# Fitting a minibinder to an antibiotic biosynthesis monooxygenase

The surface we set out to look at belonged to an antibiotic biosynthesis monooxygenase from Bacteroidota: two helical stretches and their neighbouring loops, where greasy side chains lay among charged ones. A 79-residue minibinder covered it. Nothing was measured in a lab; every structure and outcome was computed.

The target: MMRKIKIAKTGLAFPILILTVQTLVSCTKPAVQMESHQKVRLAKLIIDSTQLETYQAMLKEEIEASMRLEPGVMTLYAVAEKDNPAHITILEIYASEDAYKIHLQTPHFIKYKTGTKDMVKSLELVETIPLIPDMKIK

The starting binder: EEDLEDLLDPEDDEKLKKKFKNKQSVNLFIQVVLNYIRFLLEESGGEMSAEELREEVSEAYGINLSEKSIERMVKKVLQ

Here is the predicted structure of the unmutated complex.
């Protein structure tokens, strides 16, 4: 008869201590510093070599308009391989996913995309994670 | 971040809210239009009317903003 009463009363006496410990742990969250909402990707293209000069002119016009008009386009840095210039890589940095979505709807992007459609033999879009998120392009 | 939706008539604000599902996207788009208006005024030496700018913006971006919204945008650009 004595065992039933002692166990029930003792087991309920400590819930307050557990809550206090959990509250303290919850208040010490790690600092989330400068988490970028930036969208960073590589566009890897192979261009029809017979149309390469025309493609590059259209790409130049698109990039210049993007950098001039869109505060959400941080960079569109395009390079061609020195020994294989039909192979082009573009480092794309957008301020956010929303900035990227606006970019896709601009007349300068649409003109480029539609006008170069038949010049692009291959397109690979590689989503990336910046290794140094606070690093700036000088 | 400045709330650029204050440049818009309510009807224009509703047009953009339907097109861009959040406030940040609407503000970014208004910034694009402001920069386009600045570009047009620079190229024309300031000789474009609000109606001409409205037509250029409508053709370029598919959004027909009111002349009052355009006039406020021009005022913003010229500050």
């Amino acid at each position: 008869m004595m065992r039933k009463i002692k166990i029930a009363k003792t087991g309920l006496a400590f819930p307050i201590l557990i809550l206090t410990v959990q509250t303290l742990v919850s208040c010490t969250k790690p600092a989330v510093q400068m988490e970028s909402h930036q969208k960073v990707r590589l566009a890897k293209l192979i261009i029809d070599s017979t149309q390469l000069e025309t493609y590059q002119a259209m790409l130049k016009e698109e990039i210049e308009a993007s950098m001039r008009l869109e505060p959400g386009v941080m960079t569109l840095y395009a390079v061609a391989e020195k020994d294989n210039p039909a192979h082009i890589t573009i480092l794309e940095i957008y301020a956010s996913e929303d900035a990227y979505k606006i970019h896709l709807q601009t007349p300068h992007f649409i003109k480029y995309k539609t006008g170069t459609k038949d010049m692009v033999k291959s397109l690979e879009l590689v989503e990336t994670i910046p290794l140094i998120p606070d690093m700036k392009i000088k | 971040e400045e709330d650029l939706e204050d440049l818009l008539d309510p009807e224009d604000d509703e047009k953009l809210k339907k097109k861009f599902k959040n406030k940040q996207s609407v503000n970014l788009f208004i910034q694009v239009v402001l920069n386009y208006i600045r570009f047009l005024l620079e190229e024309s030496g300031g000789e474009m009317s609000a109606e001409e700018l409205r037509e250029e913006v409508s053709e370029a971006y598919g959004i027909n903003l009111s002349e009052k919204s355009i006039e406020r945008m021009v005022k913003k650009v010229l500050q």

The binder's second helix ran across target Arg68 to Pro71 and Asp98 to Ile102, while its first helix reached Gln105 and its third Pro107. Each round mutated the template, meaning the best design so far.

## Round 1: N35D

Incorporating N35D reduced predicted affinity. Binder Asn35 had rested against target Leu69 and hydrogen-bonded to its backbone; with aspartate, no reliable placement emerged. Aspartate lacks the amide's donor hydrogens, which probably mattered here.

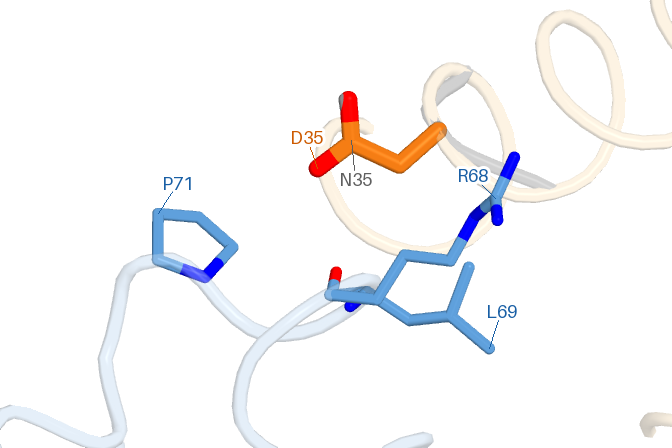
N35D laid onto the earlier pose near target Arg68, Leu69 and Pro71, with the old side chain gray, the new orange and target residues blue. Here and below, any dashes link polar atoms that lie close in one sampled model; only those that persist from model to model count as bonds in the text.

## Round 2: V32A

With V32A, the modelled binder held the target less firmly. Val32, in the second helix, had leaned on target Glu70, and the alanine version found no convincing position. The starting binder stayed the template.

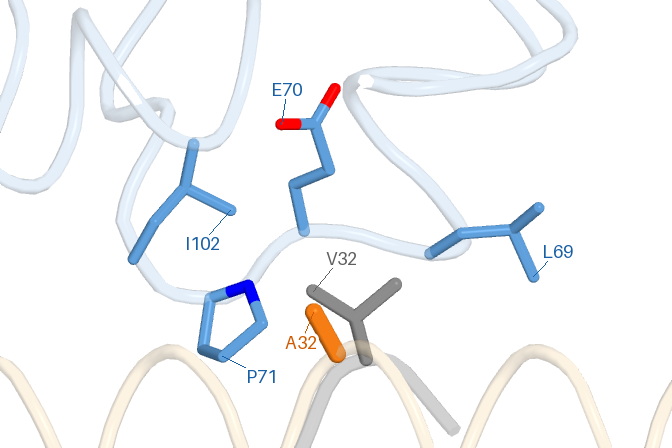
V32A beside target Leu69, Glu70, Pro71 and Ile102.

## Round 3: F39D/E67K

Predicted binding with F39D/E67K improved. Binder Phe39 had lain against target Arg68, and Asp39 formed a salt bridge with it. The binder also shifted, moving its Leu28 from target Ala99 and Ile102 to Pro71 and Gly72. Position 67, in the fourth helix, stayed out of regular contact. The charge pair was the likelier cause, though neither mutation was tested alone. Both entered the template.

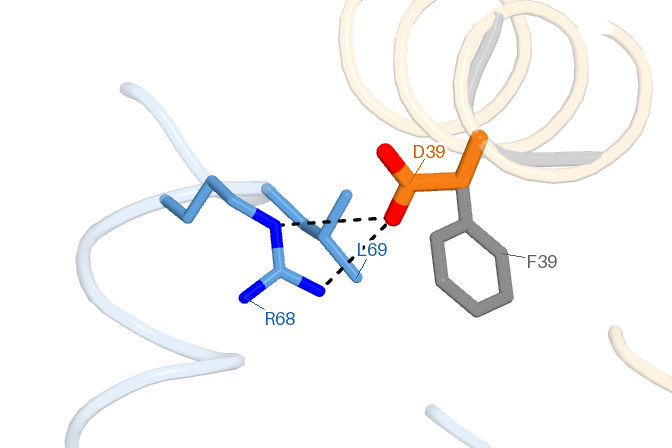
F39D by target Arg68 and Leu69, with the old binder laid onto the new pose.

## Round 4: F29M

Once F29M was made, the computed interaction was strengthened. Both side chains met target Ile102 from the second helix, but flexible methionine perhaps fitted it more easily than a rigid ring. The binder moved again, bringing its Leu28 against target Asp98, Ala99 and Ile102. Met29 was carried forward.

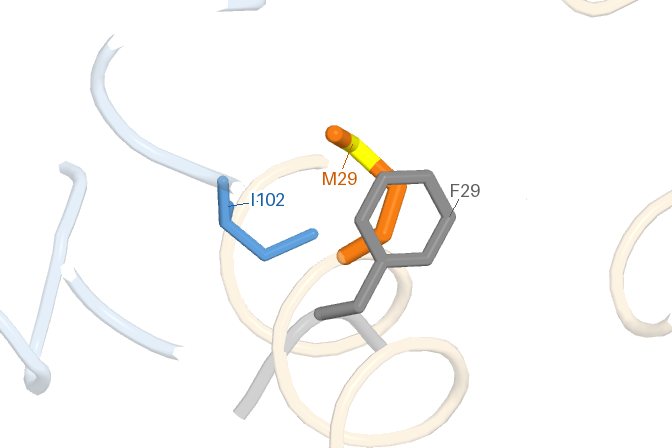
F29M against target Ile102.

## Round 5: A60Y/Y61W

If I had to sum up the prediction for A60Y/Y61W in a word, it'd be neutral. In the third helix, Tyr60 pressed against target Pro107, which alanine had only grazed, and Trp61 extended its predecessor's Pro107 contact to Leu69 and Thr106. Aromatic rings often suit proline, but the extra contact brought no clear gain, and the template stood.

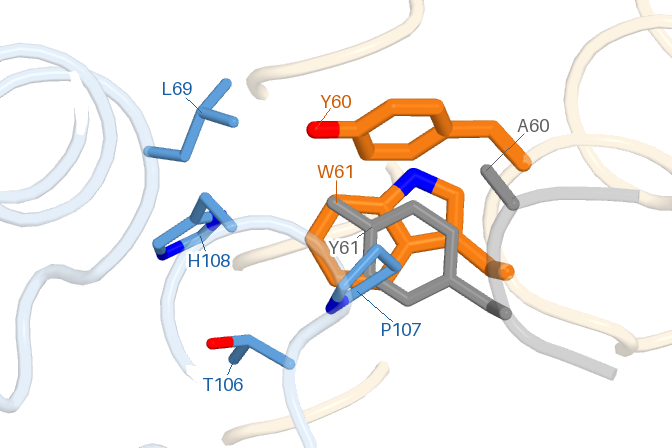
A60Y/Y61W near target Leu69, Thr106, Pro107 and His108.

## Round 6: V32A

Incorporating V32A into the updated template sharply reduced predicted affinity. Valine's contact with target Glu70 gave way to faint brushes with Leu69 and Pro71, and binder Leu28 slid from Asp98 and Ile102 to Pro71. Binder Lys19 gained a hydrogen bond to target Gln105, which apparently did not compensate.

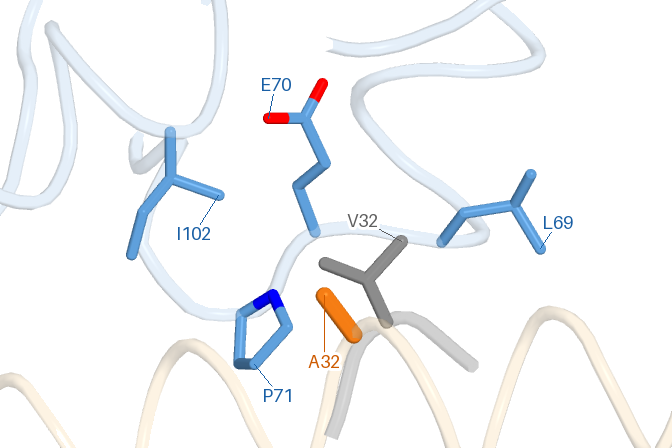
V32A among target Leu69, Glu70, Pro71 and Ile102.

## Round 7: E1D/K18G

With E1D/K18G, the binder was predicted to hold the target less firmly. Neither position touched the target consistently, before or after, although binder Leu28 drifted from Asp98 and Ile102 to Pro71 and Gly72. Glycine might have loosened the first helix, but the contacts gave no direct explanation.

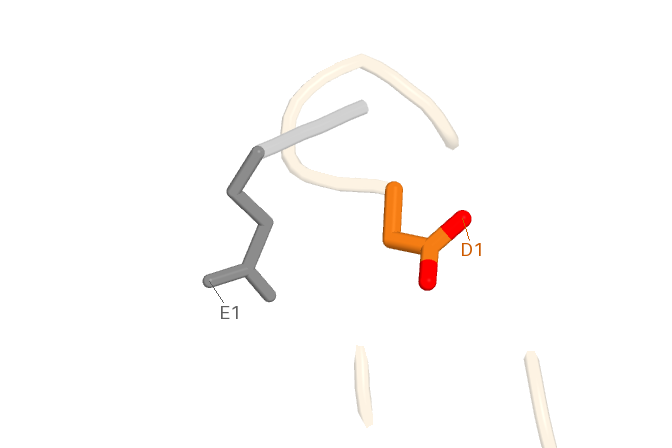
E1D, with the old binder laid onto the new pose and no target residue close enough to draw.

## Round 8: L28A/A60L

Modelled binding with L28A/A60L worsened greatly. Binder Leu28 had covered target Asp98, Ala99 and Ile102, while Ala60 had skimmed Pro107; the variant could not be placed with confidence. Losing leucine's greasy bulk at 28 was a plausible cause, though the pair could not be separated.

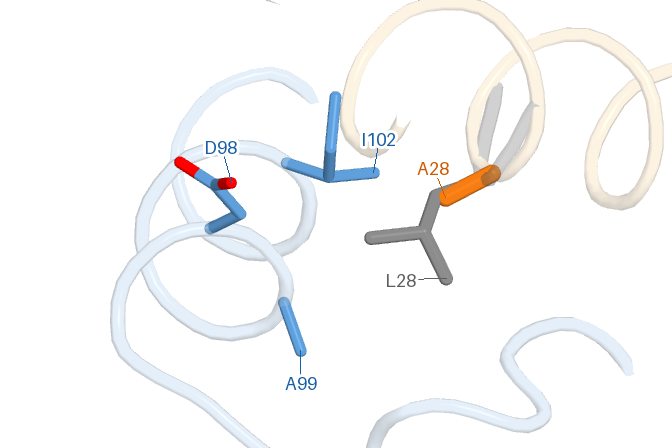
L28A laid onto the earlier pose beside target Asp98, Ala99 and Ile102.

## Round 9: Q31K/Y61V

Once Q31K/Y61V was made, the predicted interaction was badly undermined. The binder took a different pose. Its Lys31 still met target Pro71, as glutamine had, but Val61 lost tyrosine's contact with Pro107 and merely brushed Gln105. I suspected the missing ring, without being able to rule out the added charge.

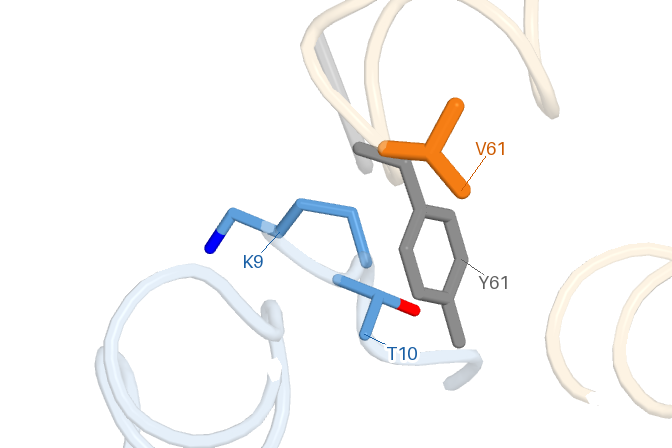
Y61V near target Lys9 and Thr10, with the old binder laid onto the new pose.

## Round 10: V32A/I63A

If I had to sum up the prediction for V32A/I63A, it'd be much better. Ala32 only skimmed target Leu69, Glu70, Pro71 and Ile102, and position 63, in the third helix, made no lasting contact with either side chain. Elsewhere, binder Lys19 hydrogen-bonded to target Gln105, while Phe20 and the backbone of Lys21 engaged Asp98. Binder Leu28 left Asp98, Ala99 and Ile102.

V32A alone had fared far worse on this same template, so I63A made the difference, at least alongside Ala32. Perhaps it let the binder's helices settle differently. The pair joined the template.

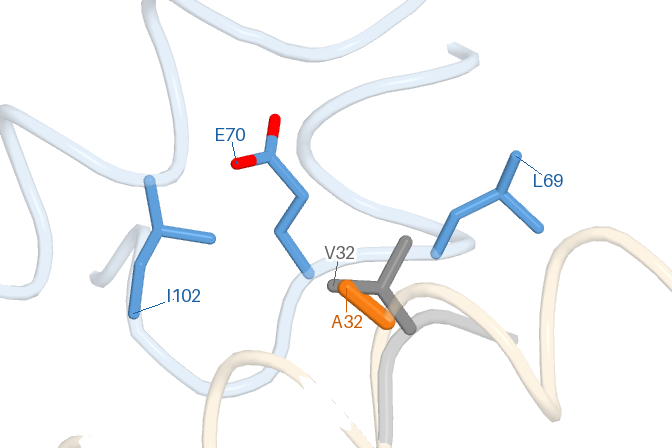
V32A next to target Leu69, Glu70 and Ile102.

## Round 11: L28A

Incorporating L28A reduced predicted affinity. Binder Leu28 had by now settled against target Pro71 and Gly72, whereas alanine scarcely reached Pro71 and Ile102. This single mutation suggested that the position needed a sizeable nonpolar side chain.

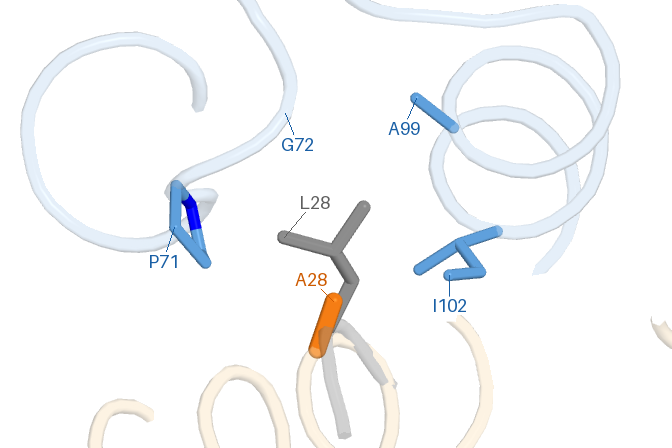
L28A near target Pro71, Gly72, Ala99 and Ile102.

## Round 12: F20I/A32S

With F20I/A32S, the modelled binder held the target far less firmly. No dependable pose remained. Phe20, in a binder loop, had lain against target Asp98 and Ile102, and Ala32 had sat near Leu69 and Pro71. Either losing the ring or putting a hydroxyl among greasy neighbours could have been responsible.

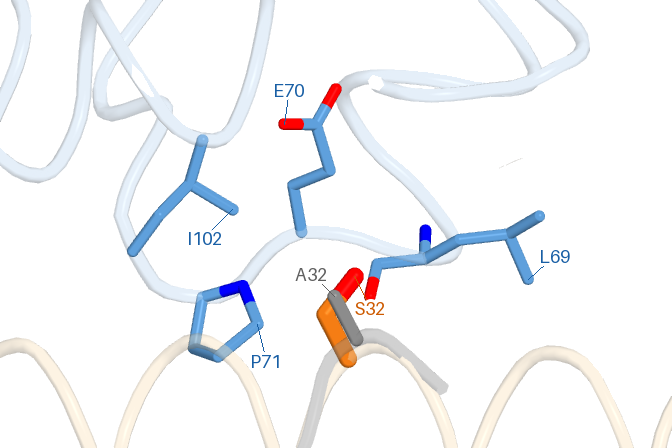
A32S laid onto the earlier pose near target Leu69, Glu70, Pro71 and Ile102.

## Round 13: K19E/A60K

Predicted binding with K19E/A60K worsened steeply. Binder Lys19 had hydrogen-bonded to target Gln105, and Ala60 had nestled against Pro107; the variant's placement was uncertain. Glutamate could not donate that bond, and lysine brought charge to a nonpolar contact, so either might have contributed.

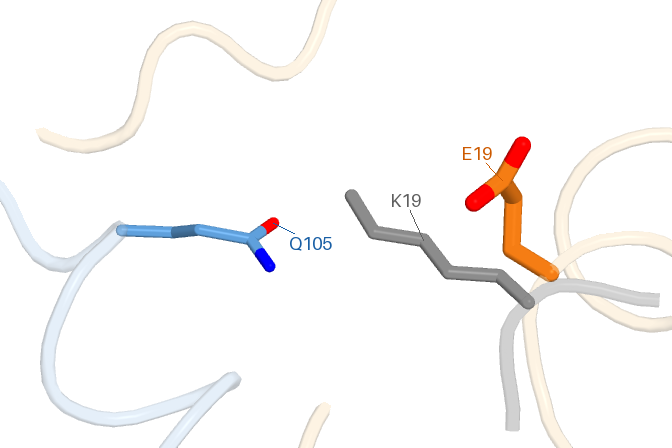
K19E laid onto the earlier pose beside target Gln105.

## Round 14: A60E

Once A60E was made, the computed interaction was severely undermined. Glu60 still touched target Pro107, so the contacts alone did not explain the drop. A charge beside proline's nonpolar ring may have been costly. Size seemed a less likely cause, since tyrosine had been tolerated alongside Trp61 on an earlier template.

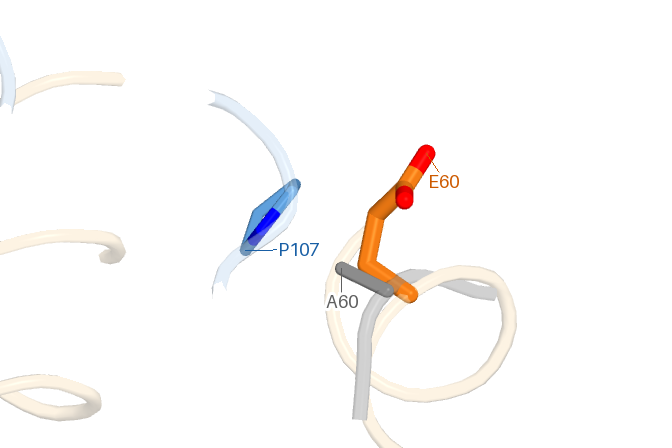
A60E against target Pro107.

## Round 15: K19R

If I had to sum up the predicted effect of K19R in a word, it'd be neutral. Arginine, another long, positive donor, preserved the hydrogen bond to target Gln105. The template kept its lysine.

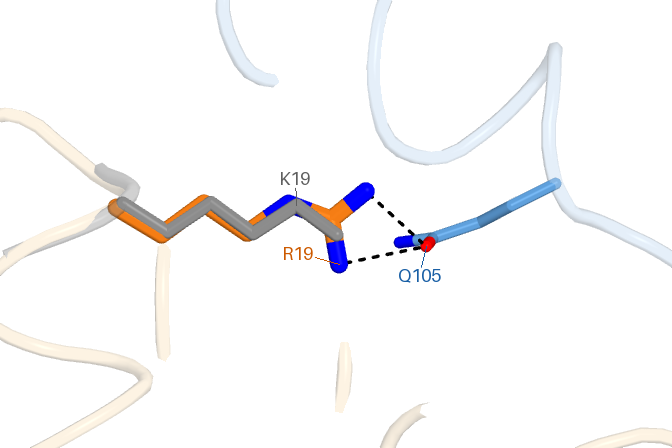
K19R beside target Gln105.

## Round 16: L28I/D39E

Incorporating L28I/D39E greatly reduced predicted affinity. Binder Ile28 kept target Gly72 but exchanged Pro71 for Ile102. Glu39 retained the Arg68 salt bridge and Leu69 contact, while binder Lys19 lost its bond to Gln105. Different branching or a longer acid may have nudged the fit, and neither mutation was kept.

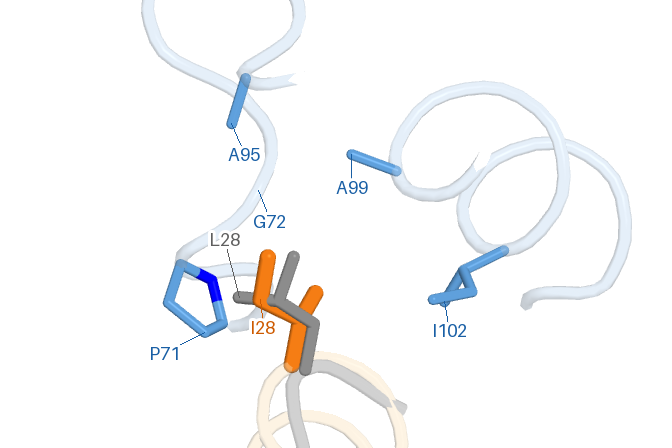
L28I near target Pro71, Gly72, Ala95, Ala99 and Ile102.

## What this target wanted

The best design came from round 10 and carried F29M/V32A/F39D/I63A/E67K. Its modelled interface was confident, and its predicted binding far better than the start's.

Its sequence: EEDLEDLLDPEDDEKLKKKFKNKQSVNLMIQAVLNYIRDLLEESGGEMSAEELREEVSEAYGANLSKKSIERMVKKVLQ

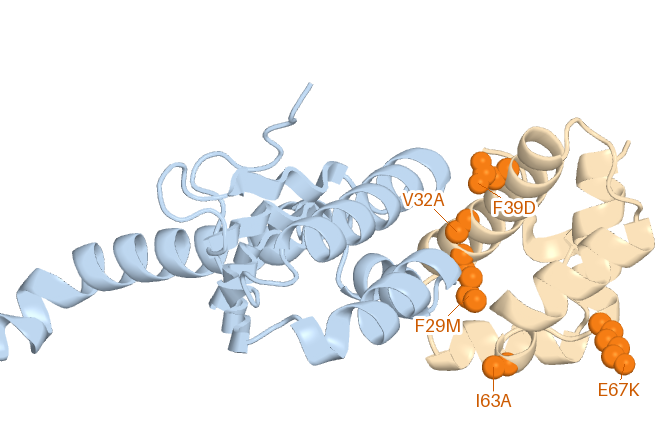
The final complex, with the target pale blue, the binder pale orange and side chains that differ from the start as orange spheres.

The predictions favored a nonpolar centre on the binder's second helix, with Leu28 against target Pro71 and Gly72 and Met29 against Ile102. Around it they favored polar partners: Asn35 for the backbone of target Leu69, Asp39 for Arg68, and lysine or arginine at 19 for Gln105. Binder Phe20, Lys21 and Ser25 gathered around target Asp98, while Tyr36, Ala60 and Tyr61 enclosed Pro107, though these roles were mostly not tested singly.

The predictions argued against an acid at 35, alanine at 28 and glutamate at 60, and, less directly, against losing the rings at 20 and 61. They favored alanine at 32 only when Ala63 came with it.